Q: The target is a universal stress protein from Hyphomicrobiales, with this sequence: MQILAATDFSTRSYRALRRAGLLARACGAELSLVHVVDDDQPPDLVAIETREAERILAEQIAAMAELQSLRSRPMVIVGDPFDGILRTATAVQADLIVRGRTANSFCRMSSSGRQSSA

The starting design is an 85-residue minibinder: LRRFLRRFLRSIRRFIRRFRRRFPIFRGARVFARSYGDYDVLELDLGDVEYYILLRPDPTERDLIIGARIAVEVLLVELRPRRSR

Co-folded model of the target and the binder:
Amino acid sequence: MQILAATDFSTRSYRALRRAGLLARACGAELSLVHVVDDDQPPDLVAIETREAERILAEQIAAMAELQSLRSRPMVIVGDPFDGILRTATAVQADLIVRGRTANSFCRMSSSGRQSSA
Amino acid sequence: LRRFLRRFLRSIRRFIRRFRRRFPIFRGARVFARSYGDYDVLELDLGDVEYYILLRPDPTERDLIIGARIAVEVLLVELRPRRSR
Repeated sequence: MQILAATDFSTRSYRALRRAGLLARACGAELSLVHVVDDDQPPDLVAIETREAERILAEQIAAMAELQSLRSRPMVIVGDPFDGILRTATAVQADLIVRGRTANSFCRMSSSGRQSSA
Repeated sequence: LRRFLRRFLRSIRRFIRRFRRRFPIFRGARVFARSYGDYDVLELDLGDVEYYILLRPDPTERDLIIGARIAVEVLLVELRPRRSR
């Protein structure tokens, strides 16, 4: 079983990473962690953000008690955040995606234009 | 096969409804089913954290049992006391 946790380094994303760690222990699952650097910006800024994201992600993994006994696979990729998460989920054959809630939820990024809550 | 997905969803929604009655912390919990490309996805929106259970095309009954187990474990993890802030 494969769990993919996505983070934008927000407080809600930090909670999502902790939840993913607890779930990986409970399920005996492998854990992958992804941050997507948005590629809609100058290439030199993308390169700086990628290096900083790798450092921040490593620091958060080291600081989280929920991740201390796990082998986790950190990944930083460049692309569209929504598409990047889905492509990563396919690449690792994820059974579950975990992420912190944002103003634009995962379902709102679909092409439907309508959000169904009921 | 899509009949299995609808039955699976109905069962999960019923379970979550019972869970919300017992644990007010899940009062705003929502469950959706959507298709993304080749995947059927069960989305669990439990407040601060969103969970997306991915079902491959043409899922077996075993795949649905695994998906249901994941949904149960998600709810149990969300109940655990945790360091806040």

Where do they meet?

A: The binder's third strand pairs with the target strand running from Leu96 to Gly100. Its second helix lies against target Leu22, Leu23 and Cys27, while its acidic side chains meet target Arg12, Arg15 and Arg19. All structures and effects here come from comparing computed predictions, not from measurements.

Q: What does Ile53→Val do in the binder's third strand?

A: The modelled interaction gets weaker. Both side chains only graze target Asp95 and Leu96, so the contacts don't explain the loss.

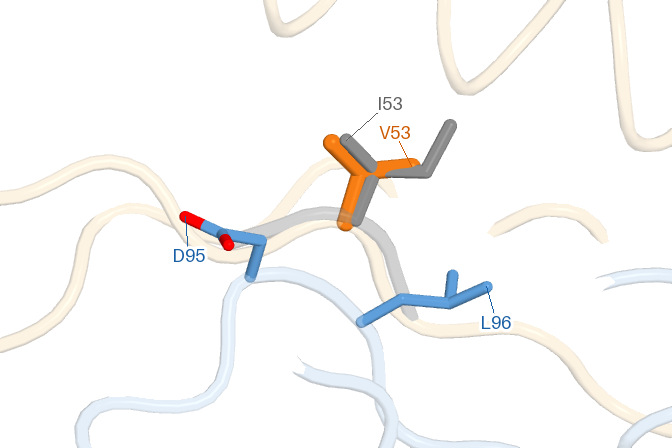
Ile53→Val beside target Asp95 and Leu96, with the old side chain gray, the new one orange and target residues blue. Here and below, any dashes link polar atoms that lie close in one sampled model; some don't hold up in repeat predictions, and the text doesn't count them.

Q: And its neighbour, Tyr52→His?

A: The modelled interaction is essentially unchanged, and the starting design remains the incumbent, the best so far. Histidine keeps the backbone hydrogen bond to target Ile97 and the packing against Ile97 and Arg99. It loses target Phe106, perhaps offset by a new salt bridge between binder Glu50 and target Arg99.

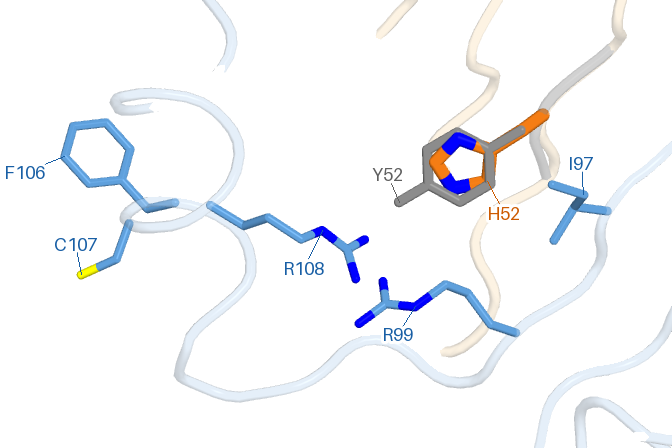
Tyr52→His with target Ile97, Arg99 and Phe106.

Q: What about Val49→Pro, early in that strand?

A: This mutant has a far weaker modelled interaction. Valine rests on target Arg15 and Ala16, whereas the proline version cannot be placed reliably. Proline restricts the backbone and lacks an amide hydrogen, so it may distort the pairing strand.

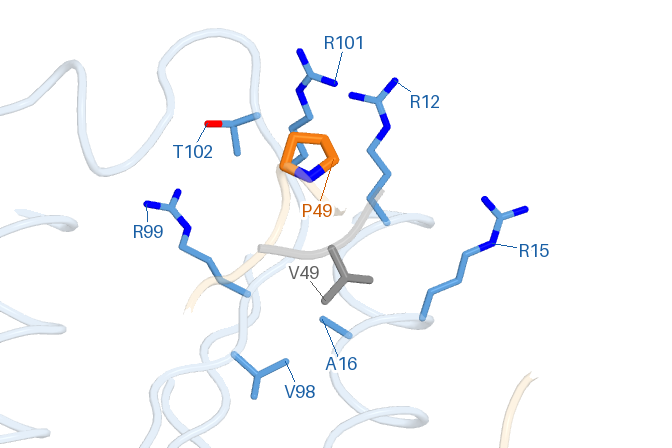
Val49→Pro laid onto the earlier pose, near target Arg15 and Ala16.

Q: How does Tyr51→Phe fare, midway along it?

A: It weakens the modelled interaction. The ring still meets target Leu96 and Val98 but loses Leu23, suggesting that the hydroxyl helps position it.

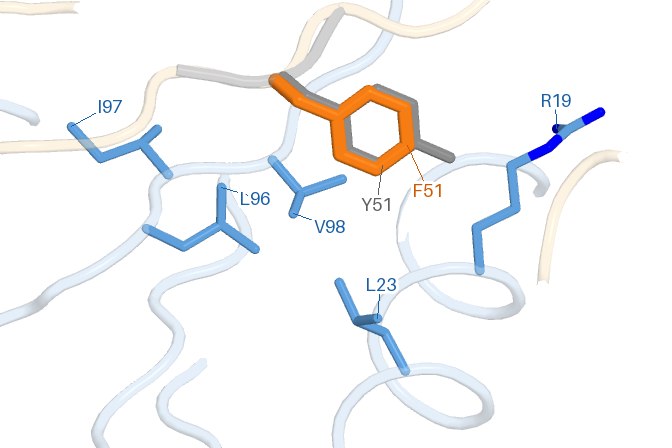
Tyr51→Phe among target Leu23, Leu96 and Val98.

Q: What happens with Tyr52→Val?

A: The modelled interaction gets stronger, making this mutant the incumbent. Valine keeps the backbone bond to target Ile97 but gives up tyrosine's packing on Ile97, Arg99 and Phe106. Meanwhile, binder Tyr36 and Tyr39 reach target Leu86. Since histidine brings no gain, valine's small, branched shape and preference for strands may be what helps.

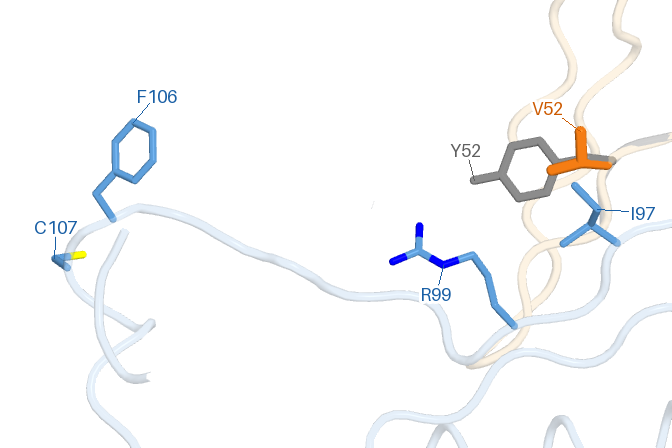
Tyr52→Val with target Ile97, Arg99 and Phe106.

Q: Suppose Glu50→Thr in the third strand comes with Ile66→Arg in the second helix?

A: Together they strengthen the modelled interaction, and both enter the incumbent. Threonine, which suits strands, retains the backbone bond and packing with target Arg99. Glu50's salt bridge to that arginine goes, and binder Glu43 forms one instead. Binder position 66 shifts from brushing target Met1 to brushing the acidic Asp95. Neither substitution can be credited alone.

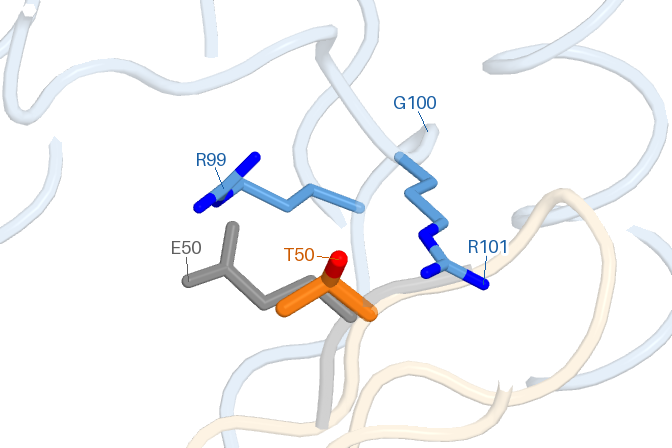
Glu50→Thr beside target Arg99, Gly100 and Arg101.

Q: What does Tyr51→Met do?

A: The modelled interaction becomes much weaker. Tyrosine lies against target Leu96 and Val98, but with methionine no dependable arrangement emerges. A flexible chain probably cannot replace the broad, rigid ring.

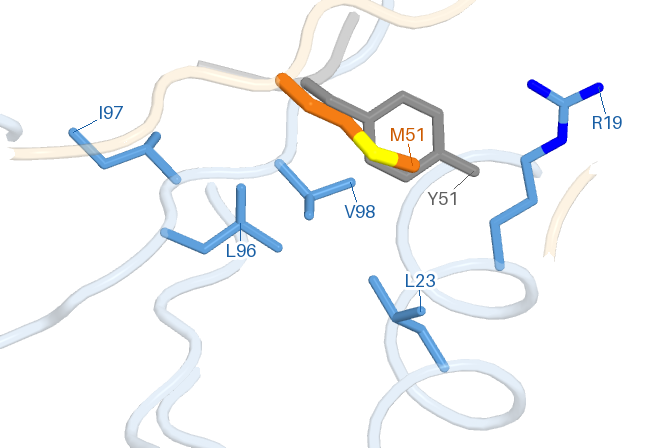
Tyr51→Met laid onto the earlier pose, near target Leu96 and Val98.

Q: And Val49→Gln?

A: That gives a weaker modelled interaction. Glutamine touches target Ala16 and Arg19, as valine does in the incumbent. However, binder Tyr36 loses a hydrogen bond to the backbone of target Phe82, and binder Glu43 loses its salt bridge. The longer, polar side chain may shift the fit.

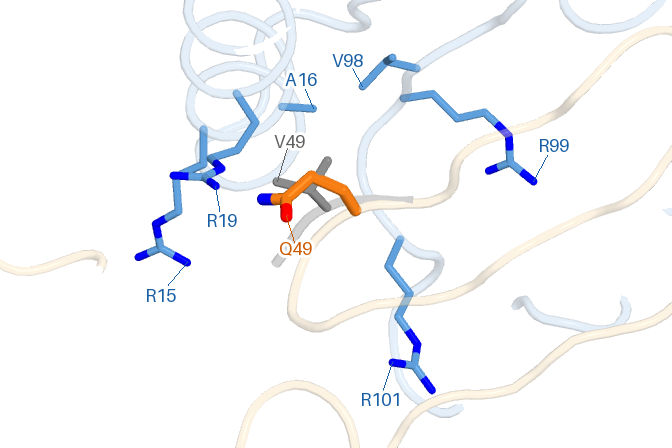
Val49→Gln with target Arg15, Ala16 and Arg19.

Q: Further along the strand, what about Leu54→Thr?

A: The modelled interaction weakens sharply. The backbone bond to target Asp95 and contact with Ile97 survive, but packing against target Ala94 gives way to a hydrogen bond with its backbone. That bond seems a poor exchange for leucine's nonpolar bulk.

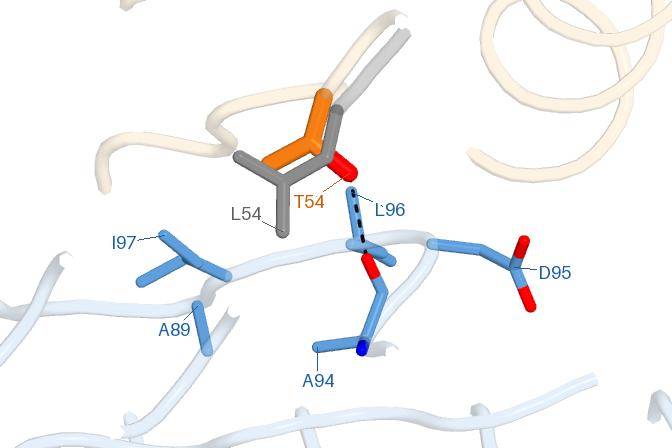
Leu54→Thr beside target Ala94, Asp95 and Ile97.

Q: How do Val77→Ala and Glu78→Pro fare together in the second helix?

A: They leave the modelled interaction about level and are not kept. Binder Val77 touches target Leu23 and makes a backbone hydrogen bond to target Arg19, with which binder Glu78 forms a salt bridge. Their replacements merely skim Arg19, so this end of the helix may contribute little.

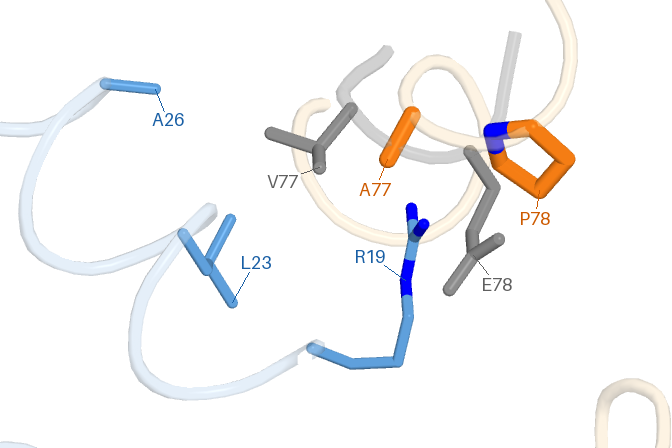
Val77→Ala and Glu78→Pro near target Arg19, Leu23 and Ala26.

Q: Back in the third strand, what does Ile53→Leu do?

A: It makes the modelled interaction far weaker. Either residue has only marginal contact with target Asp95 and Leu96. Elsewhere, binder Asp45 loses a salt bridge to target Arg101, and binder Asp48 stops packing against target Arg12. Altered branching might shift the strand, though the local contacts don't explain so large a drop.

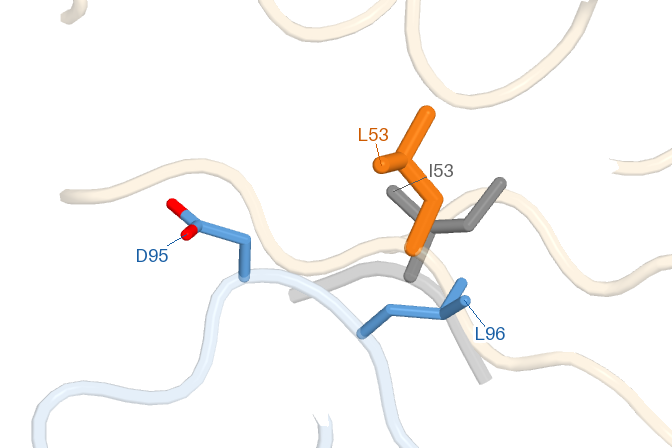
Ile53→Leu beside target Asp95 and Leu96.

Q: And Glu43→Gln, in the second strand?

A: The modelled interaction grows stronger, and this mutant becomes the incumbent. Glutamate's salt bridge to target Arg99 is reduced to a glancing contact, and binder Asp45 loses its bridge to target Arg101. These losses don't explain the gain, although exposed salt bridges often contribute little because water competes for the charges.

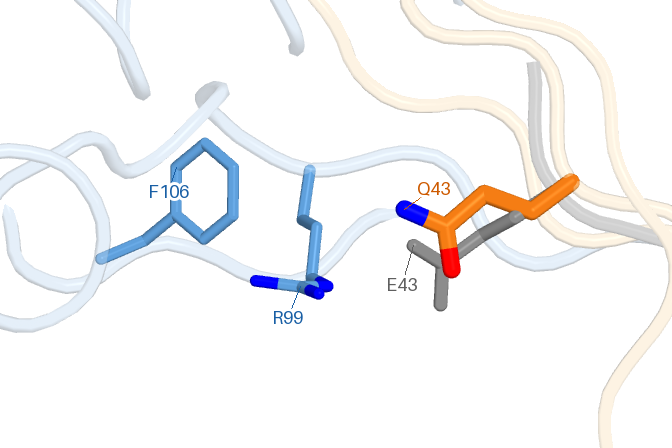
Glu43→Gln with target Arg99 and Phe106.

Q: What about Arg34→Tyr in the first strand with Glu73→Tyr in the second helix?

A: The pair weakens the modelled interaction. Binder position 34 trades a like-charge approach to target Arg99 for packing on Cys107, while position 73 still touches target Cys27. Binder Tyr36 loses contact with target Ile97, which may outweigh the relieved repulsion, but the two substitutions' effects cannot be separated.

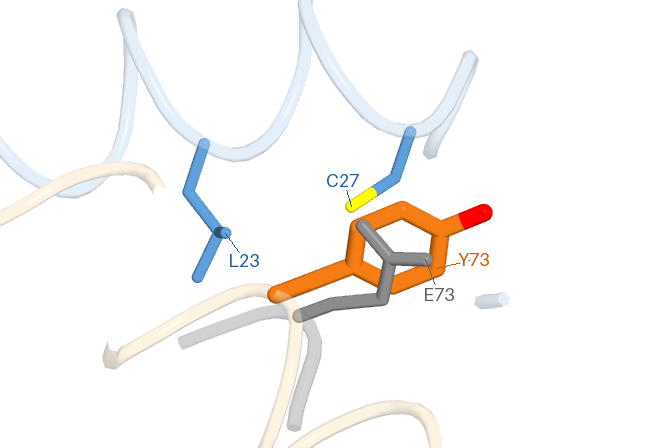
Glu73→Tyr near target Leu23 and Cys27.

Q: What comes of combining Tyr51→Asp and Arg66→Asn?

A: A much weaker modelled interaction results, with no trustworthy placement of the binder. In the incumbent, Tyr51 covers target Leu96 and Val98, and Arg66 forms a salt bridge with target Asp95. Putting a charge on that nonpolar patch while removing the bridge is plausibly costly, in unknown proportions.

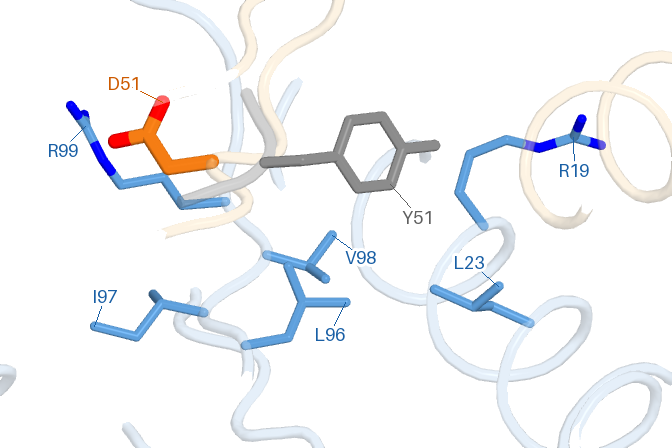
Tyr51→Asp laid onto the earlier pose, near target Leu23, Leu96 and Val98.

Q: And Arg2→Ser, in the loop at the binder's start?

A: The modelled interaction strengthens, so serine joins the incumbent. Neither residue makes lasting contact with the target, leaving the gain unexplained.

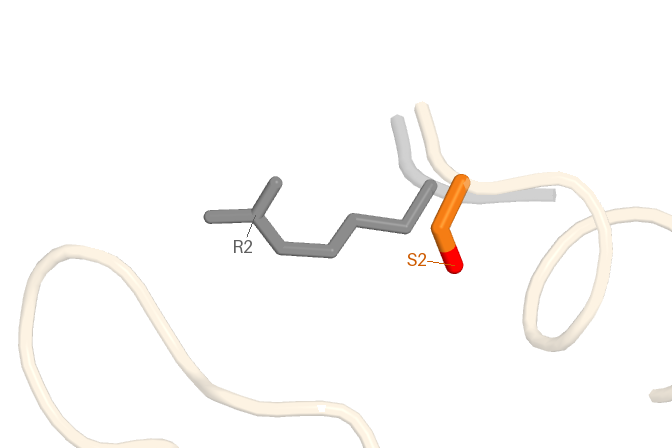
Arg2→Ser, with no target residue close enough to be drawn.

Q: What does Ile53→Leu do on this incumbent?

A: The modelled interaction gets weaker. Isoleucine only grazes target Asp95 and Leu96, whereas leucine settles against Leu96, and binder Ile70 gains contact with target Asp95. Since valine also loses here, isoleucine's combination of size and branching may support the binder's own structure.

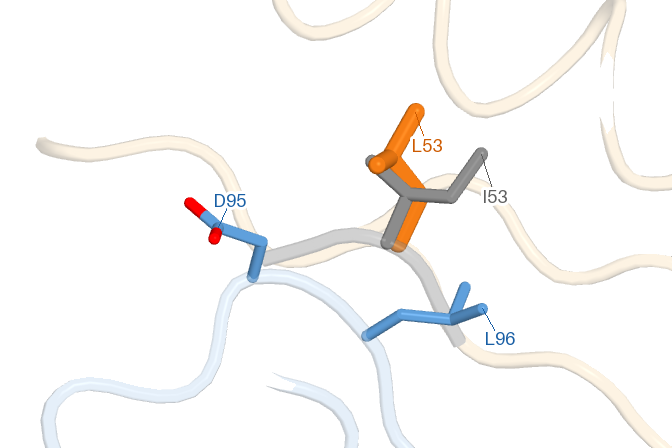
Ile53→Leu with target Asp95 and Leu96.

Q: Which design is best overall?

A: The one carrying Arg2→Ser, Glu43→Gln, Glu50→Thr, Tyr52→Val and Ile66→Arg. Its modelled interaction is far stronger than the starting design's, and its interface is predicted with confidence. Its sequence is: LSRFLRRFLRSIRRFIRRFRRRFPIFRGARVFARSYGDYDVLQLDLGDVTYVILLRPDPTERDLIRGARIAVEVLLVELRPRRSR

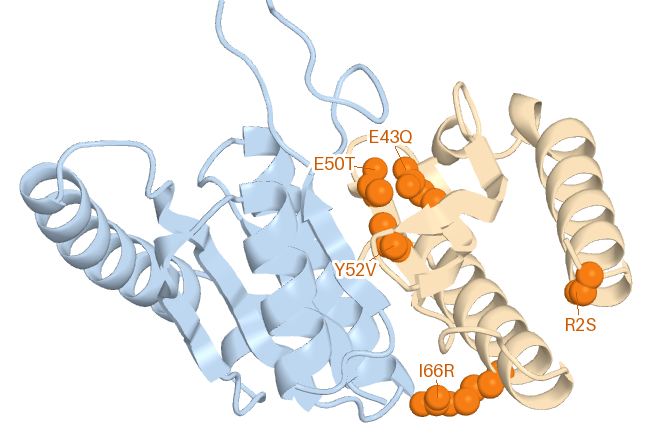
The whole final complex, with the target pale blue, the binder pale orange and side chains that differ from the start as orange spheres.

Q: What does this target want from a binder?

A: The predictions favor strand pairing, with the backbones of binder positions 48, 50, 52 and 54 bonded to target Arg101, Arg99, Ile97 and Asp95, respectively. Along that binder strand, they prefer compact valines at 49 and 52, tyrosine at 51 over target Leu96 and Val98, isoleucine at 53, and nonpolar leucine at 54 against target Ala94 and Ile97. Binder Thr50 and Arg66 are favored as a pair, as are neutral glutamine at 43 and serine at 2 individually.

Around the strand, binder Asp48 pairs with target Arg12 and Arg15, binder Tyr36 and Tyr39 cover target Leu86, and binder Ile70 meets target Leu96, though no mutant tests these positions.

In the binder, the predictions argue against proline or glutamine at 49, replacing Tyr51, threonine at 54, and even conservative swaps at 53. Extra contacts and salt bridges alone are unreliable guides to a stronger modelled interaction.